Tuning a minibinder against an Mth938-like protein

The target is an Mth938-like domain-containing protein from Actinomycetota, or possibly one domain of it. The starting design is a helical minibinder of 63 residues.

Target sequence: MARLGDYRFGRLTVDGTEHTRDLIVLPDRVVSDWWRREGHSLALEDLEEVLDALPERLILGVGAHGRLRPDPAVIAALERRGVTIECLPTDAAVRRYGELDERRTAAALHLTC

Starting binder: RRYYFERNPNFYDDLFDVYDNGDPELERHLRRHYGEEFREELEYFRENPGEAREARREYRRRR

Predicted complex (target, then binder):
Amino acid sequence: MARLGDYRFGRLTVDGTEHTRDLIVLPDRVVSDWWRREGHSLALEDLEEVLDALPERLILGVGAHGRLRPDPAVIAALERRGVTIECLPTDAAVRRYGELDERRTAAALHLTC
Amino acid sequence: RRYYFERNPNFYDDLFDVYDNGDPELERHLRRHYGEEFREELEYFRENPGEAREARREYRRRR
Repeated sequence: MARLGDYRFGRLTVDGTEHTRDLIVLPDRVVSDWWRREGHSLALEDLEEVLDALPERLILGVGAHGRLRPDPAVIAALERRGVTIECLPTDAAVRRYGELDERRTAAALHLTC
Repeated sequence: RRYYFERNPNFYDDLFDVYDNGDPELERHLRRHYGEEFREELEYFRENPGEAREARREYRRRR
């Protein structure tokens, strides 16, 4: 069974559990209730909790309407750590995650706009 | 006025996005998703822009 399931605007099933708030899916855990300082910007501080746990690839779900944008500092930090980032609308991000090895992939997912 | 930011941070992120951009189709979709509370709060902020600025500042401080 796929780890990420039934995505709809504002909700996502992860490991059979429904989430209605933004989240980060790591190989070994889920960070629920993921807060960002700015609702539609991704700053480096928003990733500090997970930076050292990121695998080789991070899928960023930028919202159903693509409103979430990563800061240049985030891009630079990920490059320095050898982490490839892919930014996709969240429905596409969930599908993309399912195409990849979950042990080598994280997903940071904005569930609404 | 009290703002219940713990309700769901996406609620206010989406509300401020519509407040700033004024997209009627997105607004209708979000009203359907969040219910009447979204419409009422959005209307309140549109009628009270000073309150909208204060609410945004308080929301950001809650980080």

The binder rests mainly on target loops. Its second helix lays a largely polar face against the target's R21, D22, G39, H40, R67, T112 and C113. Its third helix covers the target's F9, H65 and C113, while its C-terminal end reaches the loop from W35 to E38.

All structures here are computed, and every effect on binding is a judgment of a predicted interface, not a measurement. Each variant is made from the best binder so far, called the template, and compared with it.

Variant 1. N10->D and D17->Y both change helix 2. N10 hydrogen-bonds to target D22 and touches T112, while D17 lies against target H40 and forms a salt bridge with R67. Benchmarked against the template, the variant ranks lower for predicted binding. No reliable pose emerges. An aspartate may repel D22 and a tyrosine cannot keep the salt bridge, so either substitution could be responsible.

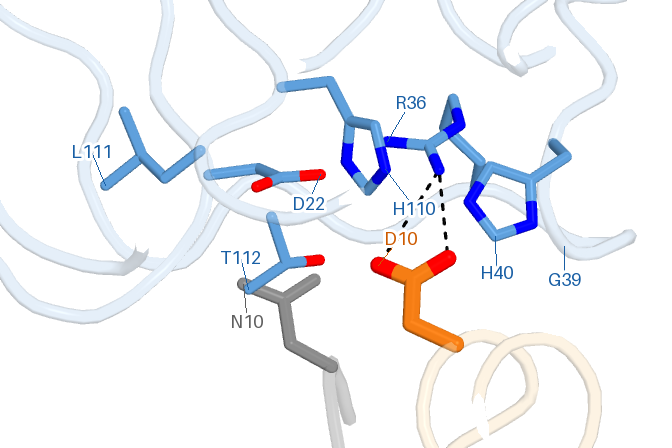
N10->D near target D22 and T112, with the old side chain gray, the new one orange and target residues blue. Each close-up shows one of several predicted models, with close polar atoms joined by dashes; the text follows the consensus of the predictions, so the two can differ.

Variant 2. L30->V shortens a helix 3 residue that rests on target F9 and C113. R63->K alters the binder's last residue, which touches target W35 and hydrogen-bonds to the R36 backbone. The variant is predicted to perform worse than the template. Its placement is uncertain, but valine may fall short of the hydrophobic patch, and lysine has fewer ways to donate hydrogen bonds.

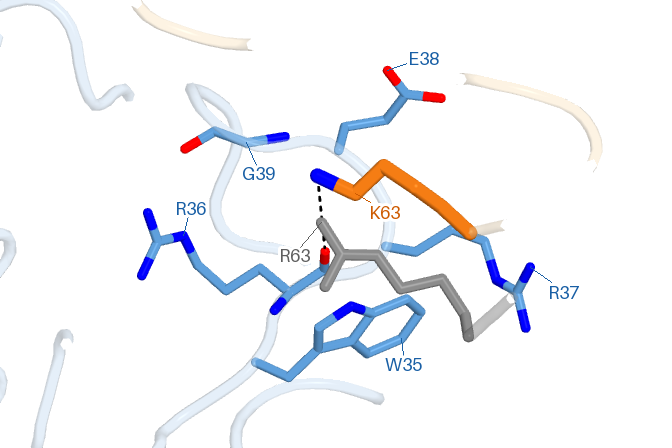
R63->K beside target W35, R36 and R37.

Variant 3. P9->W replaces a helix 2 proline lying against target R21, and R60->K changes the helix 5 salt-bridge partner of target E38. Affinity is estimated to be lower than the template's. The binder finds no convincing position. Tryptophan's bulk, the loss of proline's rigidity or lysine's shorter reach could each contribute.

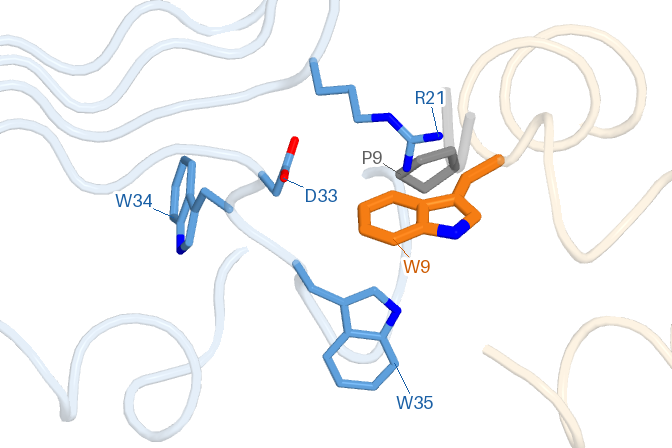
P9->W near target R21, W34 and W35.

Variant 4. D14->T changes a helix 2 residue that hydrogen-bonds to target T112 and the backbone of C113. The modelled hold on the target becomes much looser, with no dependable pose. Since this substitution stands alone, it suggests that the site needs aspartate's carboxylate, which a neutral, branched threonine cannot imitate.

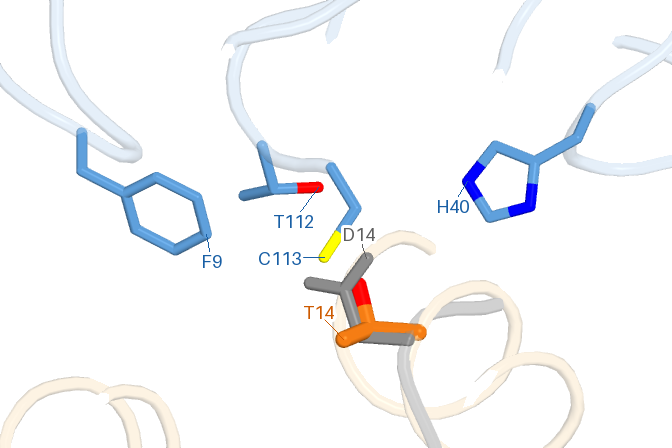
D14->T laid onto the template's pose, near target H40, T112 and C113.

Variant 5. D13->S changes a helix 2 residue touching target G39, and H33->E changes a helix 3 residue touching target F9. Carrying both, the binder is greatly improved in predicted binding and becomes the template. Both new residues keep those partners. Binder D14 and D17 gain hydrogen bonds to target H40, and binder L26 now reaches target R67, although binder R63 loses its bond to the target backbone. Removing a charge next to D14 may help helix 2 settle against H40, but neither substitution can be credited alone.

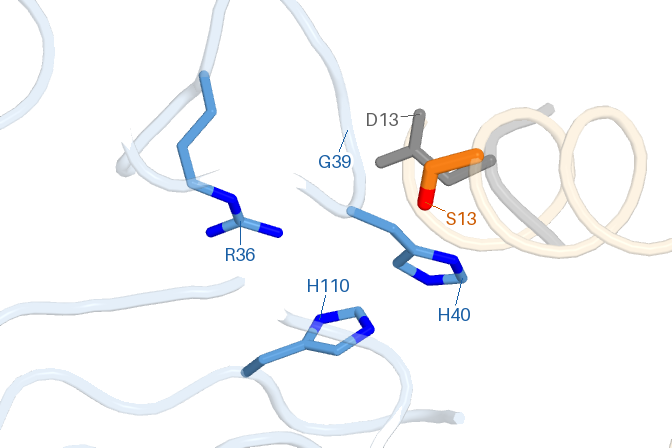
D13->S beside target G39 and H40.

Variant 6. N8->D adds a charge to the loop before helix 2, where the template's asparagine only grazes target T20. In the prediction it appears to boost binding, and it is carried forward. D8 lies against target R21. Attraction between opposite charges is a plausible reason, although no salt bridge is seen.

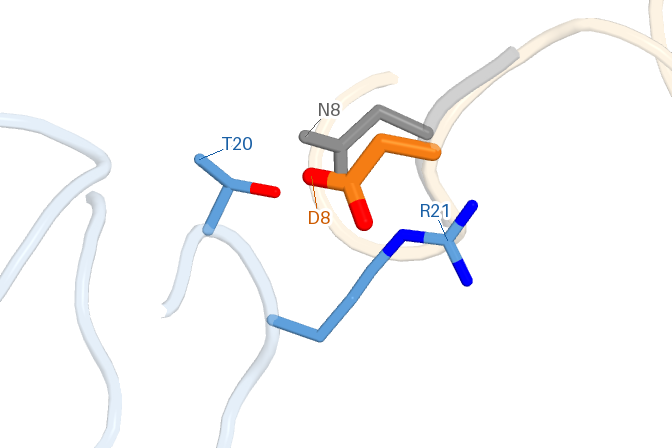
N8->D beside target T20 and R21.

Variant 7. N10->S shortens the hydrogen-bond partner of target D22. Y59->N replaces a helix 5 tyrosine that lies against target W35 and G39 and bonds to W35 through its backbone. The variant ranks far below the template for computed binding and cannot be placed reliably. Serine may not reach D22, and asparagine offers W35 much less surface than a ring does.

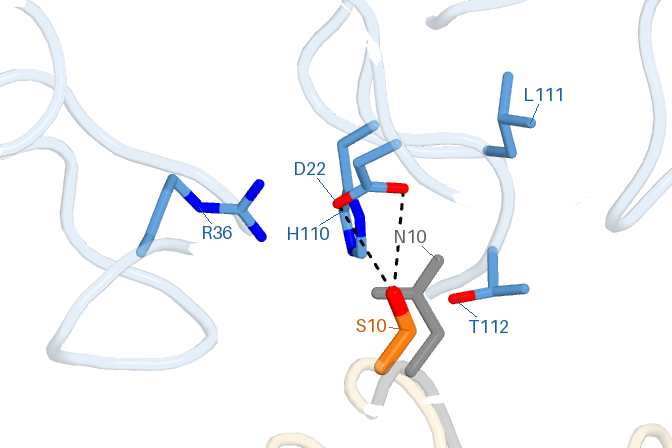
N10->S near target D22 and T112.

Variant 8. R7->Y in helix 1 and R28->E in helix 3 replace arginines that have no lasting target contact. This variant is expected to perform worse than the template. Y7 makes a backbone hydrogen bond to target R21, while E28 still has no steady partner. These contacts do not explain the decline.

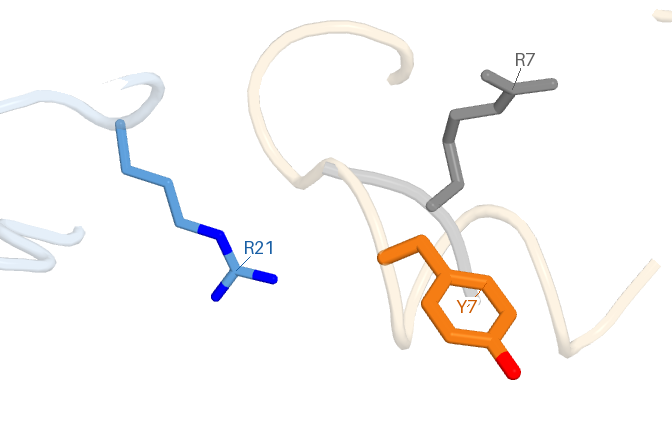
R7->Y beside target R21.

Variant 9. S13->D restores the aspartate beside target G39, and H29->F replaces a helix 3 histidine that touches and hydrogen-bonds to target H65. Estimated affinity is far lower than the template's, and the pose is unresolved. That fits the idea that charge is unwelcome at binder position 13, but phenylalanine could also crowd H65.

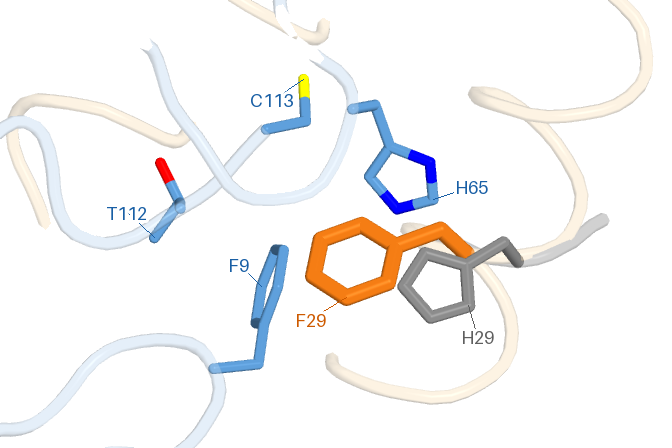
H29->F laid onto the template's pose, near target F9 and H65.

Variant 10. L30->R puts a charged side chain where leucine meets target F9 and C113. The predicted hold is much looser, with no trustworthy pose. Burying a long, charged arginine against this nonpolar patch is probably costly. The earlier valine variant is also consistent with a preference for leucine, though it carries a second substitution.

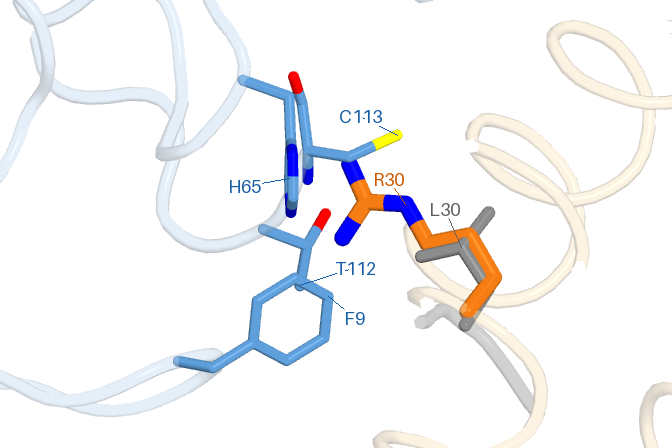
L30->R laid onto the template's pose, near target F9 and C113.

Variant 11. N10->Y enlarges the residue facing target D22 and T112, while Y34->I removes a helix 3 ring that touches target F9. With these substitutions, the binder is severely impaired in modelled binding. No clear pose results. Crowding near D22 and lost aromatic packing at F9 are both reasonable suspects.

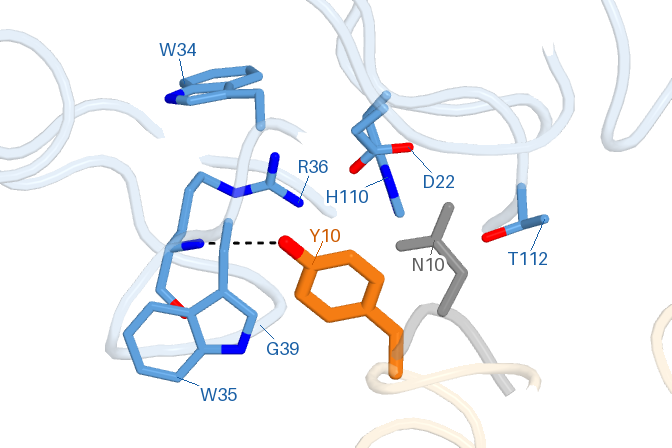
N10->Y among target D22, W35, R36 and T112.

Variant 12. E33->D shortens a side chain touching target F9. R62->Y replaces a tail arginine that rests on target W35, close to the like charge of target R21. In the prediction, the pair appears to compromise binding badly and leaves the placement uncertain. Any relief from repulsion may be outweighed by poorer packing at F9 or W35.

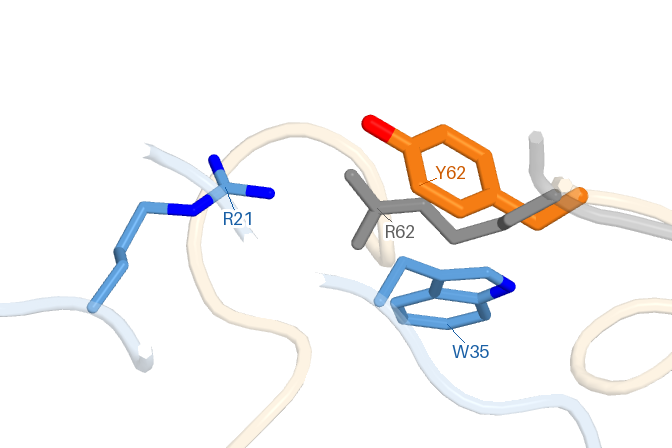
R62->Y near target R21 and W35.

Variant 13. E40->R reverses a charge in helix 4, at a position with no steady target contact. The variant ranks about equally for predicted binding, so the template stays. R40 finds no partner either, and a few contacts shift between the binder's C-terminal end and target W35 and R37. The position probably lies too far from the interface to matter much.

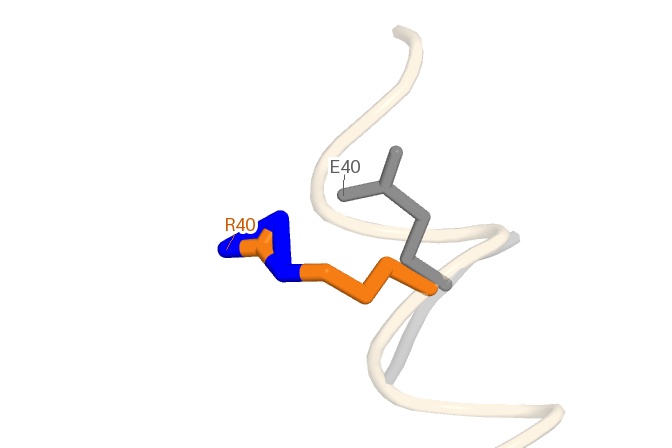
E40->R, with no target residue close enough to be drawn.

Variant 14. E33->W puts a large ring where glutamate touches target F9. The variant is predicted to perform far worse than the template. W33 touches both F9 and G10 of the target, and binder H29 and R63 also gain packing. However, binder Y34 loses F9, and H29 loses its hydrogen bond to target H65. Tryptophan seems to disturb how its neighbors sit, so new contacts need not mean a better fit.

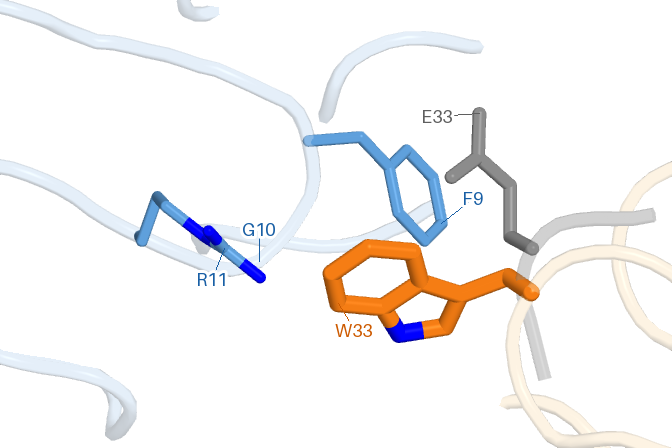
E33->W beside target F9, G10 and R11.

Variant 15. N10->F replaces the amide that bonds to target D22 and touches T112. Affinity is estimated to be far below the template's, and no reliable pose is found. Phenylalanine is bulkier and its ring cannot make that hydrogen bond. This single substitution suggests a need for a polar group of just the right reach, consistent with the aspartate, serine and tyrosine variants.

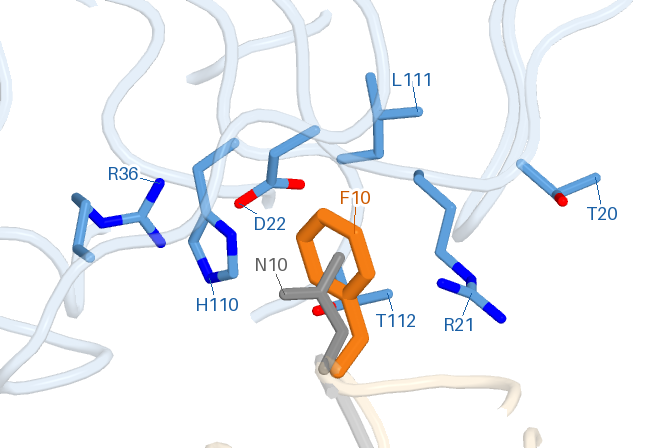
N10->F laid onto the template's pose, near target R21, D22 and T112.

Variant 16. D14->S and D17->N neutralize two helix 2 aspartates. Both hydrogen-bond to target H40, with D14 also bonding to target T112 and D17 pairing with target R67. The computed hold is much looser, and the binder has no settled position. Losing both carboxylates probably dismantles this polar network. Given variant 4, the loss of D14 might be enough by itself.

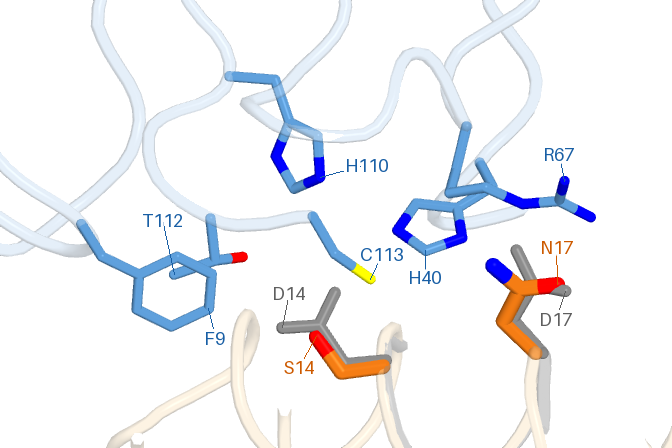
D14->S and D17->N laid onto the template's pose, near target H40, R67 and T112.

Variant 17. R7->Y revisits the helix 1 arginine with no steady contact, now alongside H29->A, which trims the histidine bonded to target H65. Carrying these, the binder is improved in predicted binding and becomes the template. Y7 again bonds to target R21 through its backbone, and A29 touches H65 without a hydrogen bond. A small, helix-friendly alanine may let helix 3 sit more comfortably. R7->Y also appears in the poorer variant 8, so the accompanying substitution seems to matter, but neither change is tested alone.

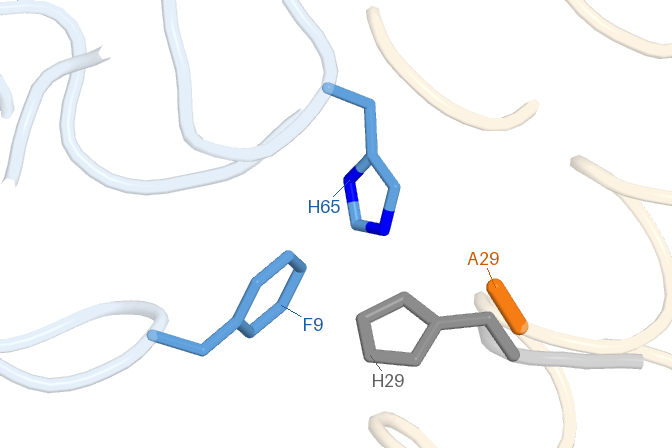
H29->A near target F9 and H65.

Variant 18. S13->T adds a methyl group to the residue against target G39. In the prediction it appears to be neutral, and the template keeps serine. T13 touches target H40 as well as G39, with no clear benefit. Either small, uncharged side chain seems to fit here.

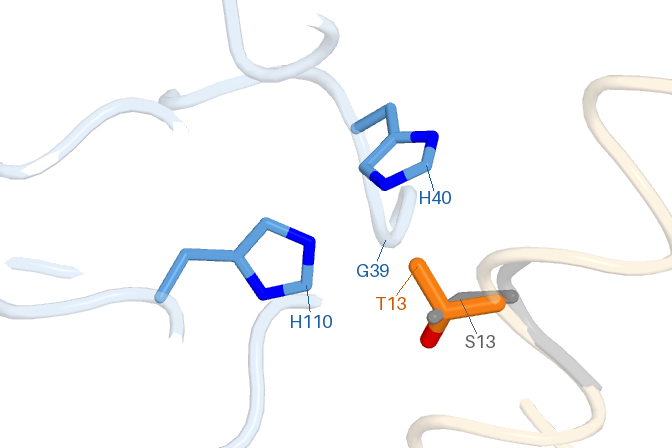
S13->T near target G39, H40 and H110.

The best design overall is variant 17, which carries R7->Y, N8->D, D13->S, H29->A and H33->E. It ranks far above the starting design for predicted binding, and its interface is modelled with confidence.

Final binder: RRYYFEYDPNFYSDLFDVYDNGDPELERALRREYGEEFREELEYFRENPGEAREARREYRRRR

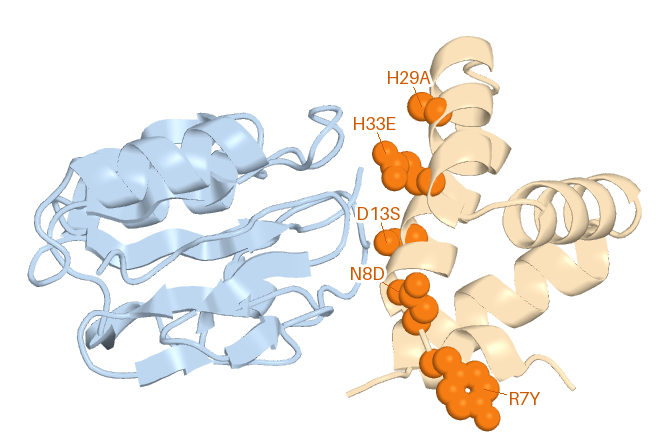
The final complex, with the target pale blue, the binder pale orange and side chains that differ from the start shown as orange spheres.

The predictions favor a binder built around a precise polar face on helix 2. That means asparagine at 10 for target D22, aspartate at 14 for target H40, T112 and C113, and aspartate at 17 for target H40 and R67. Single substitutions support the first two, while the case for D17 rests on paired changes. Serine or threonine suits binder position 13. Aspartate is preferred to asparagine at 8, near target R21, although it keeps no steady contact in the final model.

On helix 3, the predictions favor leucines at 26 and 30 over the target patch formed by F9, H65 and C113, with A29, E33 and Y34 alongside. At the edges, the best design sets Y7 and P9 against target R21, and Y59, R60 and R62 along the target loop from W35 to G39, though none of these five is tested alone. The changes to avoid are a ring at binder position 10, loss of the carboxylate at 14, arginine at 30 and the bulk of tryptophan at 33.